The target is the SprT-like domain-containing protein.

Target sequence: MRTEKTVDDLCRKWQTLLRLRDWDIHVELFSAREFSEEDRQGEVFYDISTGQAIIHLLDVDAKLDTPFPYDLEKVLVHELLHLHFAIFEPEKEDSLRHDLWERTVEKMAQVMLRLHRQDNTEDGGR

Starting nanobody, numbered sequentially along the chain: QVQLQESGGGSVQAGGSLKLSCAASGRLTAGTVLGWFRQAPGQDREFVATILSRRFPIYADSVKGRFTISRDNAKNTGYLQMNSLKPEDTAVYYCAAREATGRGLFGEYDYWGQGTQVTVSS

Backbone model:
């Protein structure tokens, strides 16, 4: 079971790795029913002019009704990447462009996380 | 679409405490931003506090350290704990809410309660 402190530490690590130290980012664990839309694993709200953001992550102890595994760290990286691309995000009524946008952010998150984990498991040999 | 009803107002002597409640008719989610505003007679409505999620409150300077905003999403209720009350805190207090329409952290409040009177006598 993860705590808010453990998730806060993970967020600070990835803020550093992703060069997001100029953002004031708050992370919270939410139950599935607390999300704006059900079936979400993460969401981010932000304000570019103040550099403030709130990230909500699904509590890993929440019951998931999905065949796909839940990777909280990857979801966090996904939401953090939205902050780098915030000024380019499509209007939500353009659903096709918005869907393609989300897929792109997700692919980047998966690649970045895979490379980070590979580097750590090889014990610095790269 | 959200209806808000304040309660807990009343009269108290300076230095006292009151706890206001804001009951929402709908489900409070991460996308629902709650706030408290107040209006004294002859004055403009002024911001008091907002809570963007469970752990991210923002306060007006005049109440920081004395007031605490909170929310209980399971009970669809927001709260404003007011301590060390002063006569200048006398006002009608309004609960307000905004539903997120994208990823915006801030925005105008769309739903307002009818208000509850707080009177602080010296």
């Amino acid at each position: 079971m993860r705590t808010e402190k453990t998730v806060d530490d993970l967020c600070r690590k990835w803020q550093t790795l992703l060069r997001l130290r100029d953002w004031d980012i708050h992370v919270e664990l939410f139950s599935a029913r607390e999300f704006s839309e059900e079936d979400r694993q993460g969401e981010v709200f932000y304000d570019i002019s103040t550099g403030q953001a709130i990230i909500h992550l699904l509590d890993v102890d929440a019951k998931l009704d999905t065949p796909f595994p839940y990777d909280l760290e990857k979801v966090l990286v996904h939401e953090l990447l939205h902050l780098h691309f915030a000024i380019f995000e499509p209007e939500k009524e353009d659903s096709l462009r918005h869907d393609l946008w989300e897929r792109t952010v997700e692919k980047m998150a998966q690649v970045m996380l895979r490379l980070h984990r590979q580097d750590n498991t090889e014990d610095g040999g790269r | 679409q959200v209806q808000l009803q304040e309660s807990g107002g009343g009269s108290v002597q300076a230095g006292g405490s009151l706890k206001l409640s804001c009951a929402a008719s709908g489900r409070l989610t991460a996308g629902t931003v709650l706030g408290w505003f107040r209006q004294a007679p002859g004055q403009d409505r002024e911001f008091v506090a907002t809570i963007l999620s469970r752990r991210f409150p923002i306060y007006a300077d005049s109440v920081k350290g004395r007031f605490t905003i909170s929310r209980d999403n399971a009970k669809n209720t927001g709260y404003l704990q007011m301590n060390s009350l002063k006569p200048e805190d006398t006002a009608v207090y309004y609960c307000a809410a905004r539903e997120a329409t994208g990823r915006g952290l801030f925005g105008e409040y769309d739903y307002w309660g009818q208000g509850t009177q707080v009177t602080v006598s010296s």

Every structure and every effect on binding described here comes from computation, not from experiment.

## Trial 1: F56W/A100Y

The F56W/A100Y variant is predicted to bind more tightly than the starting design. In CDR2, W56 keeps the phenylalanine's contacts with target H26 and I54, and its larger ring also reaches Q52. In CDR3, Y100 rests against target F45, as the alanine did. Extra aromatic surface may explain the gain, but neither mutation can be credited alone. The double variant becomes the incumbent, the design on which further mutations are made.

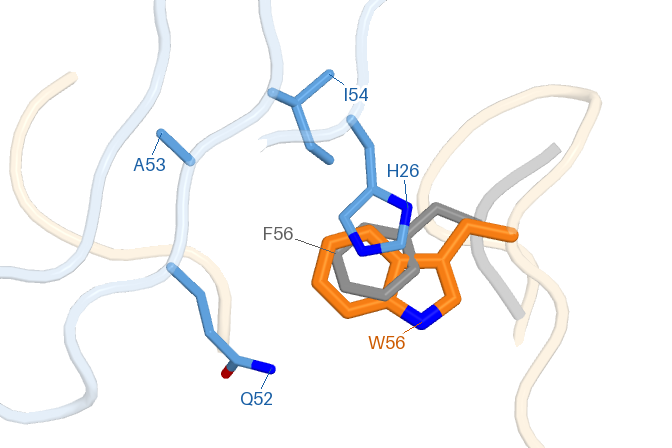
F56W beside target H26, Q52 and I54, with the old side chain gray, the new one orange and target residues blue. In every panel, a dashed line is a polar contact in that particular model; only those that persist from model to model count as bonds in the text.

## Trial 2: G31S

All told, G31S leaves predicted binding about the same. The CDR1 glycine only grazes target S36, F45 and H56, and serine likewise just brushes S36 and F45, finding no target partner for its hydroxyl. The incumbent stays.

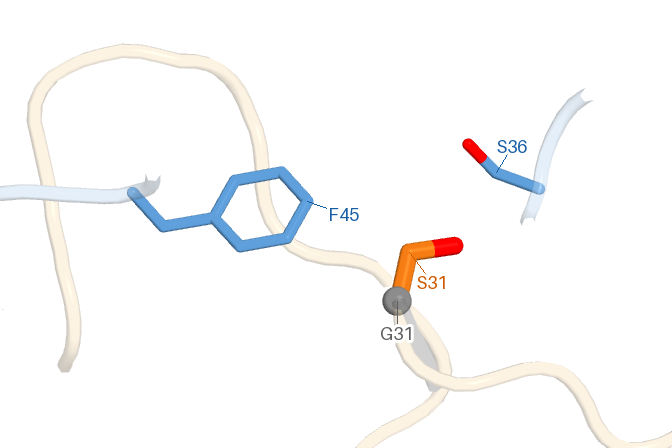
G31S with target S36 and F45.

## Trial 3: S53G

Against the incumbent, S53G is computed to be better. The CDR2 serine gives up a hydrogen bond to target E28, leaving glycine in only faint contact with E28, F30 and I54. Among other shifts, binder Y100 now reaches target H56, and binder R103 hydrogen bonds to target H82. Removing the side chain may let the loops settle more comfortably. G53 is carried forward.

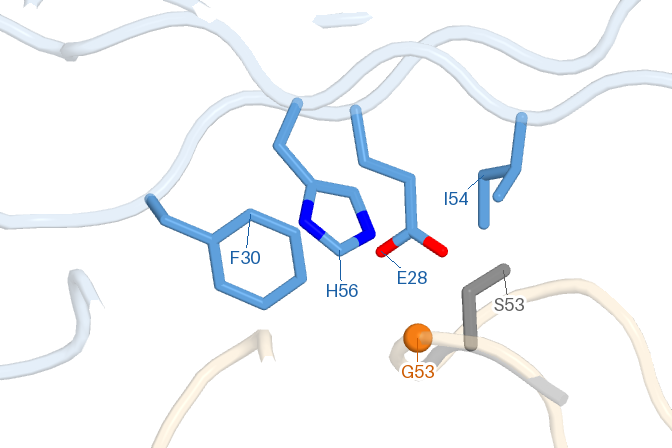
S53G among target E28, F30, I54 and H56.

## Trial 4: R27W

The binder is changed by R27W, with no net effect on modelled binding. In CDR1, R27 hydrogen bonds to the backbone of target R33 but brings two positive charges close together. Tryptophan removes both the bond and the repulsion and lies against R33 instead, changes that may cancel. The incumbent keeps R27.

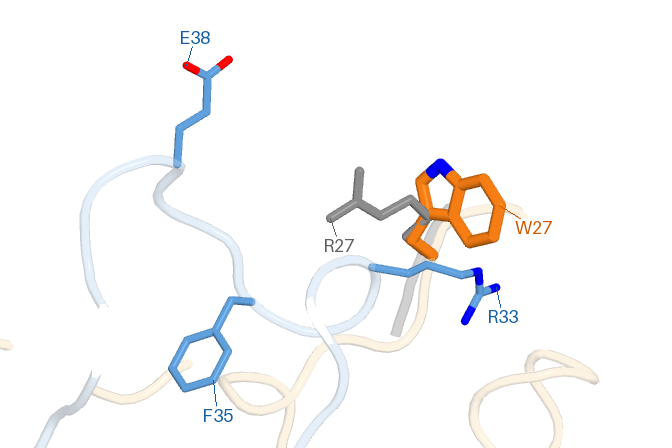
R27W near target R33, F35 and E38.

## Trial 5: F106I

With F106I, the binder is predicted to be far looser than the incumbent. The CDR3 phenylalanine lies against target D47, whereas the variant cannot be placed reliably on the target. A branched side chain may be a poor substitute for the flat ring, either at that contact or in supporting the loop. F106 stays.

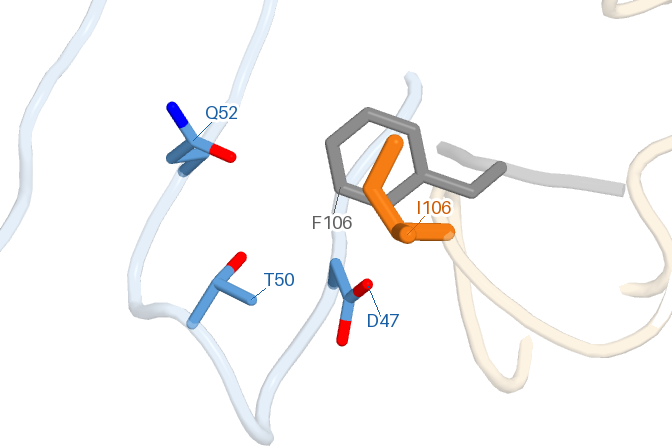
F106I with target D47, T50 and Q52.

## Trial 6: L105R

Overall, the L105R variant is expected to bind much more weakly. In CDR3, L105 nestles among target F45, Y46, D47, Q52 and I54, and its backbone pairs with that of Y46. No trustworthy arrangement emerges for the variant. A long, charged side chain probably suits this largely nonpolar site poorly, even with D47 nearby. The mutation is dropped.

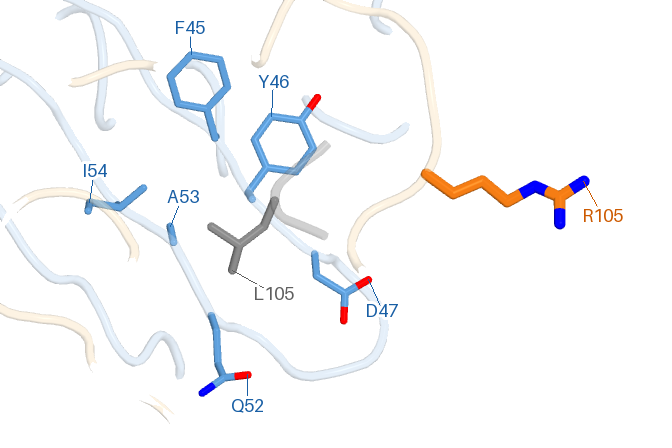
L105R laid onto the incumbent's pose, among target F45, Y46, D47, Q52 and I54.

## Trial 7: A30S

Compared with the incumbent, A30S is worse in the prediction. Serine keeps the CDR1 alanine's contacts with target F30 and H56 and its backbone bond to E34, and adds hydrogen bonds to S36, E43 and H56. Meanwhile, binder R103 loses touch with target H82. The new bonds may not repay the cost of taking a hydroxyl out of water, or the shift in CDR3. A30 is retained.

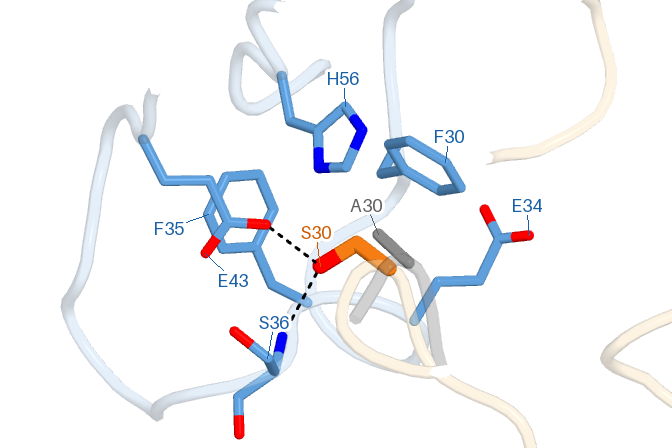
A30S surrounded by target F30, E34, S36, E43 and H56.

## Trial 8: R27N/L105V

The binder receives R27N/L105V, and a large impairment of predicted binding follows. The modelled complex is too uncertain to show what replaces the arginine's bond to target R33 or the leucine's packing around target F45 and I54. Valine may be too short for the leucine's site, although its effect cannot be separated from that of R27N. Neither is kept.

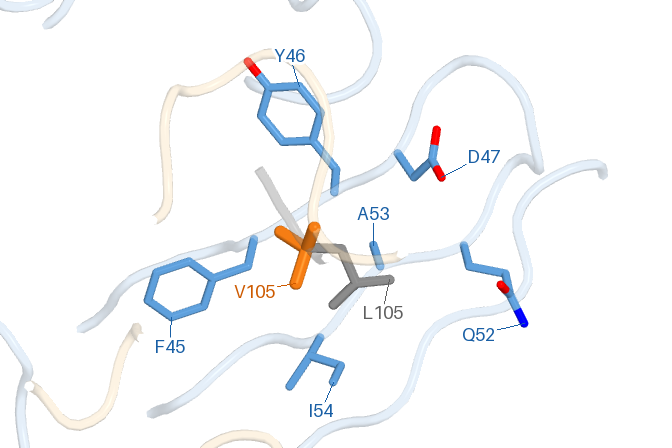
L105V with target F45, Y46, D47, Q52 and I54.

## Trial 9: A30E/G53R

The A30E/G53R variant is modelled as a far looser binder than the incumbent. Binder A30 fits against target F30 and H56, and binder G53 lies close to target E28, F30 and I54. The variant has no dependable pose. Either large, charged replacement could crowd this shared surface, and the incumbent stands.

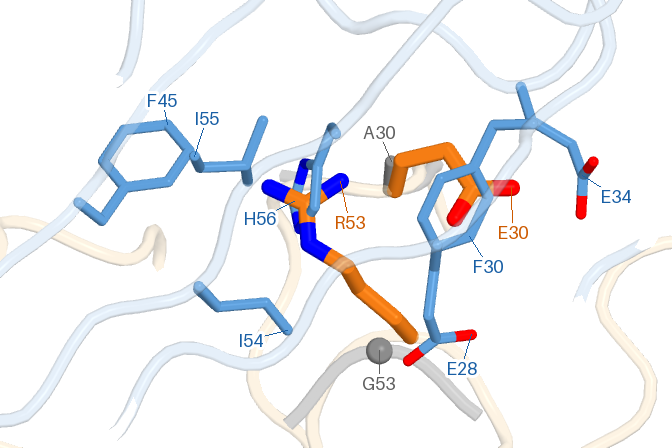
A30E/G53R laid onto the incumbent's pose, near target E28, F30, E34, I54 and H56.

## Trial 10: R103H

On balance, the R103H variant is predicted to bind about as well as the incumbent. The CDR3 arginine forms salt bridges with target E79, E89 and E102. Histidine loses these but keeps the backbone pairing with target Y46, still lies against Y46 and E89, and hydrogen bonds to E89 and the V44 backbone. The salt bridges thus appear replaceable, though R103 remains in the incumbent.

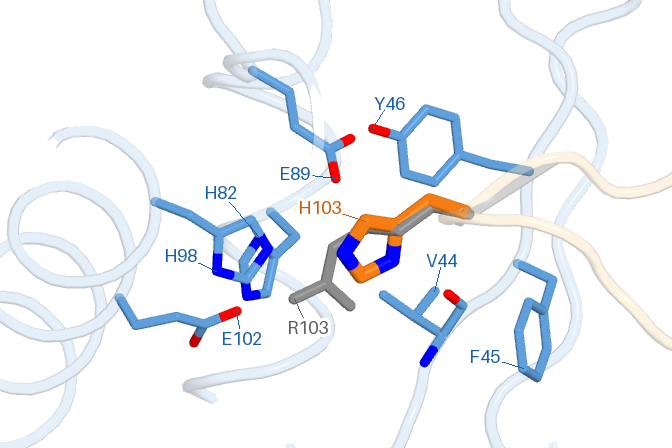
R103H with target V44, Y46, H82, E89 and E102.

## Trial 11: G53F

Set against the incumbent, G53F is computed to be far worse. Glycine makes little contact with target E28, F30 and I54, but sparse contact need not mean spare room. The variant yields no credible complex, plausibly because the ring cannot fit there. G53 stays.

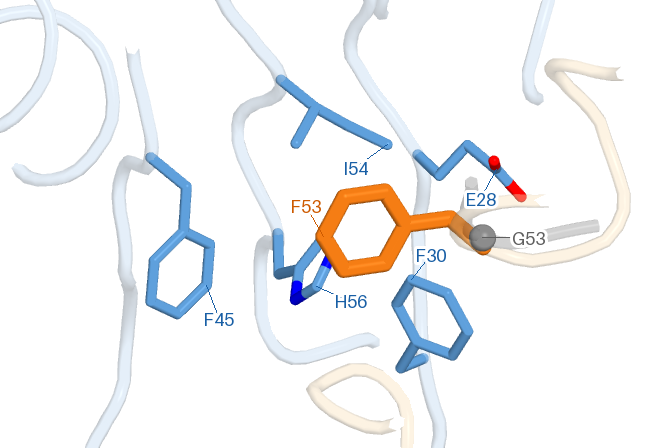
G53F laid onto the incumbent's pose, beside target E28, F30, F45, I54 and H56.

## Trial 12: G53N

The mutation G53N brings a large loss in predicted binding. Asparagine presses against target E28 and hydrogen bonds to it, as the original serine did. However, binder Y100 leaves target H56, and binder R103 loses its hydrogen bonds to target Y46 and H82. These contacts arrived with S53G, which suggests that a side chain here disturbs the seating of CDR3. The incumbent is unchanged.

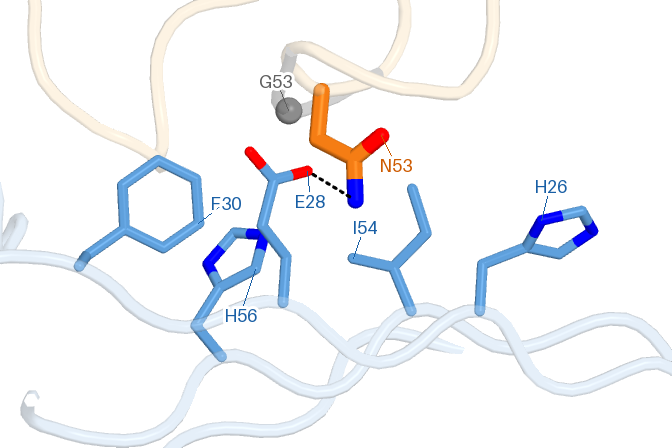
G53N with target H26, E28, F30, I54 and H56.

## Trial 13: G104Q

With G104Q, the binder is expected to be tighter than the incumbent. Both glycine and glutamine only skim target F45 and Y46, so the contacts do not explain the gain. One possibility is that replacing glycine makes CDR3 less flexible and reduces the cost of ordering it. This variant becomes the incumbent.

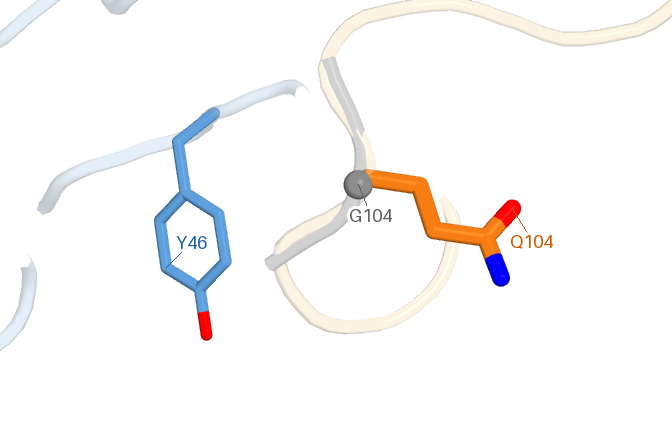
G104Q beside target Y46.

## Trial 14: W56I/R103K

Taken together, W56I/R103K weakens predicted binding. Isoleucine keeps the tryptophan's contacts with target H26 and I54 but exchanges Q52 for E28. Lysine preserves the salt bridges to target E89 and E102 but loses the hydrogen bond to H82. Elsewhere, binder R55 trades its salt bridge with target D8 for one with E28, and binder Y100 parts from target H56. Either mutation could be responsible, and neither is adopted.

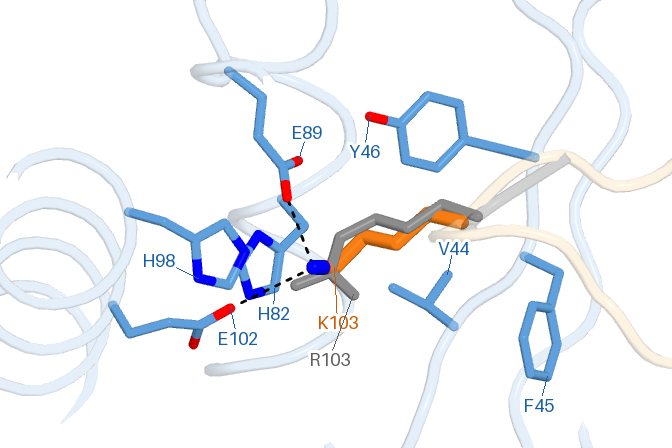
R103K among target V44, Y46, H82, E89 and E102.

## Trial 15: G31M

Relative to the incumbent, G31M is roughly equivalent in the prediction. Where glycine scarcely meets target H56, methionine extends to F45. The added contact may only offset the cost of fixing a flexible side chain in place. The incumbent keeps G31.

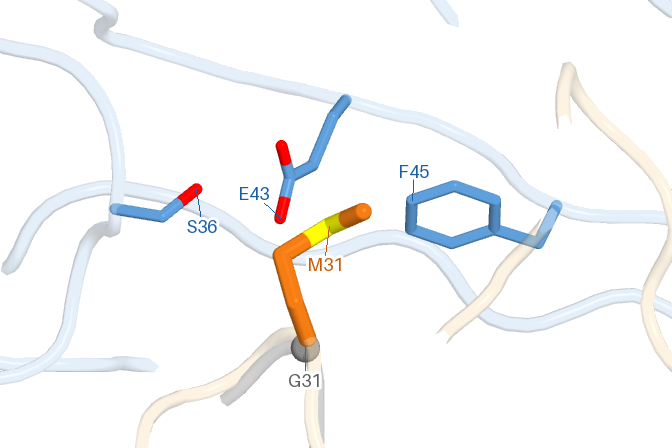
G31M with target S36, E43 and F45.

## What the target asks of a binder

The best design overall carries S53G/F56W/A100Y/G104Q. It is predicted to bind far better than the starting nanobody, and its interface is modelled with confidence.

Final sequence: QVQLQESGGGSVQAGGSLKLSCAASGRLTAGTVLGWFRQAPGQDREFVATILGRRWPIYADSVKGRFTISRDNAKNTGYLQMNSLKPEDTAVYYCAAREYTGRQLFGEYDYWGQGTQVTVSS

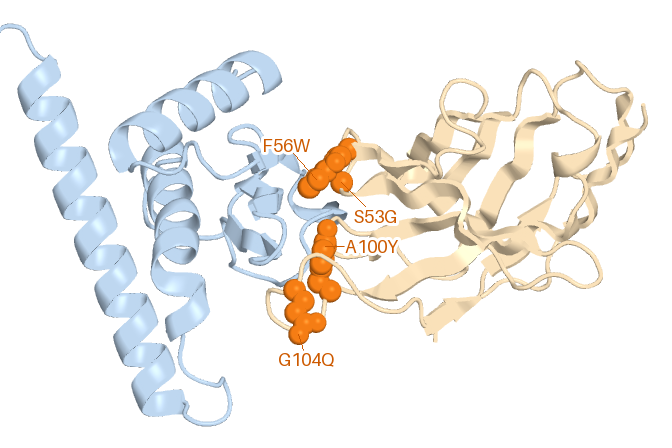
The final complex, with the target pale blue, the binder pale orange and the side chains that differ from the start as orange spheres.

The predictions favor a CDR3 that lies along the target strand at F45, Y46 and D47, with leucine at binder position 105 and phenylalanine at 106. Glutamine is preferred to glycine at 104, while 103 accepts arginine or histidine, both pairing with the target Y46 backbone. The binder aromatics W56 and Y100 are favored as a pair, the first covering target H26, Q52 and I54 and the second F45 and H56. Binder R54 and R55 form salt bridges to the acidic target residues E4, D8 and E34, although no trial tests them.

Near target F30, the predictions favor the smallest binder residues, alanine at 30 and glycine at 53. Binder positions 27 and 31 tolerate the single mutations tried, without gain. The changes to avoid are bulk at 53, arginine at 105, isoleucine at 106, and polar groups at 30 or 53, where extra hydrogen bonds come with weaker predicted binding.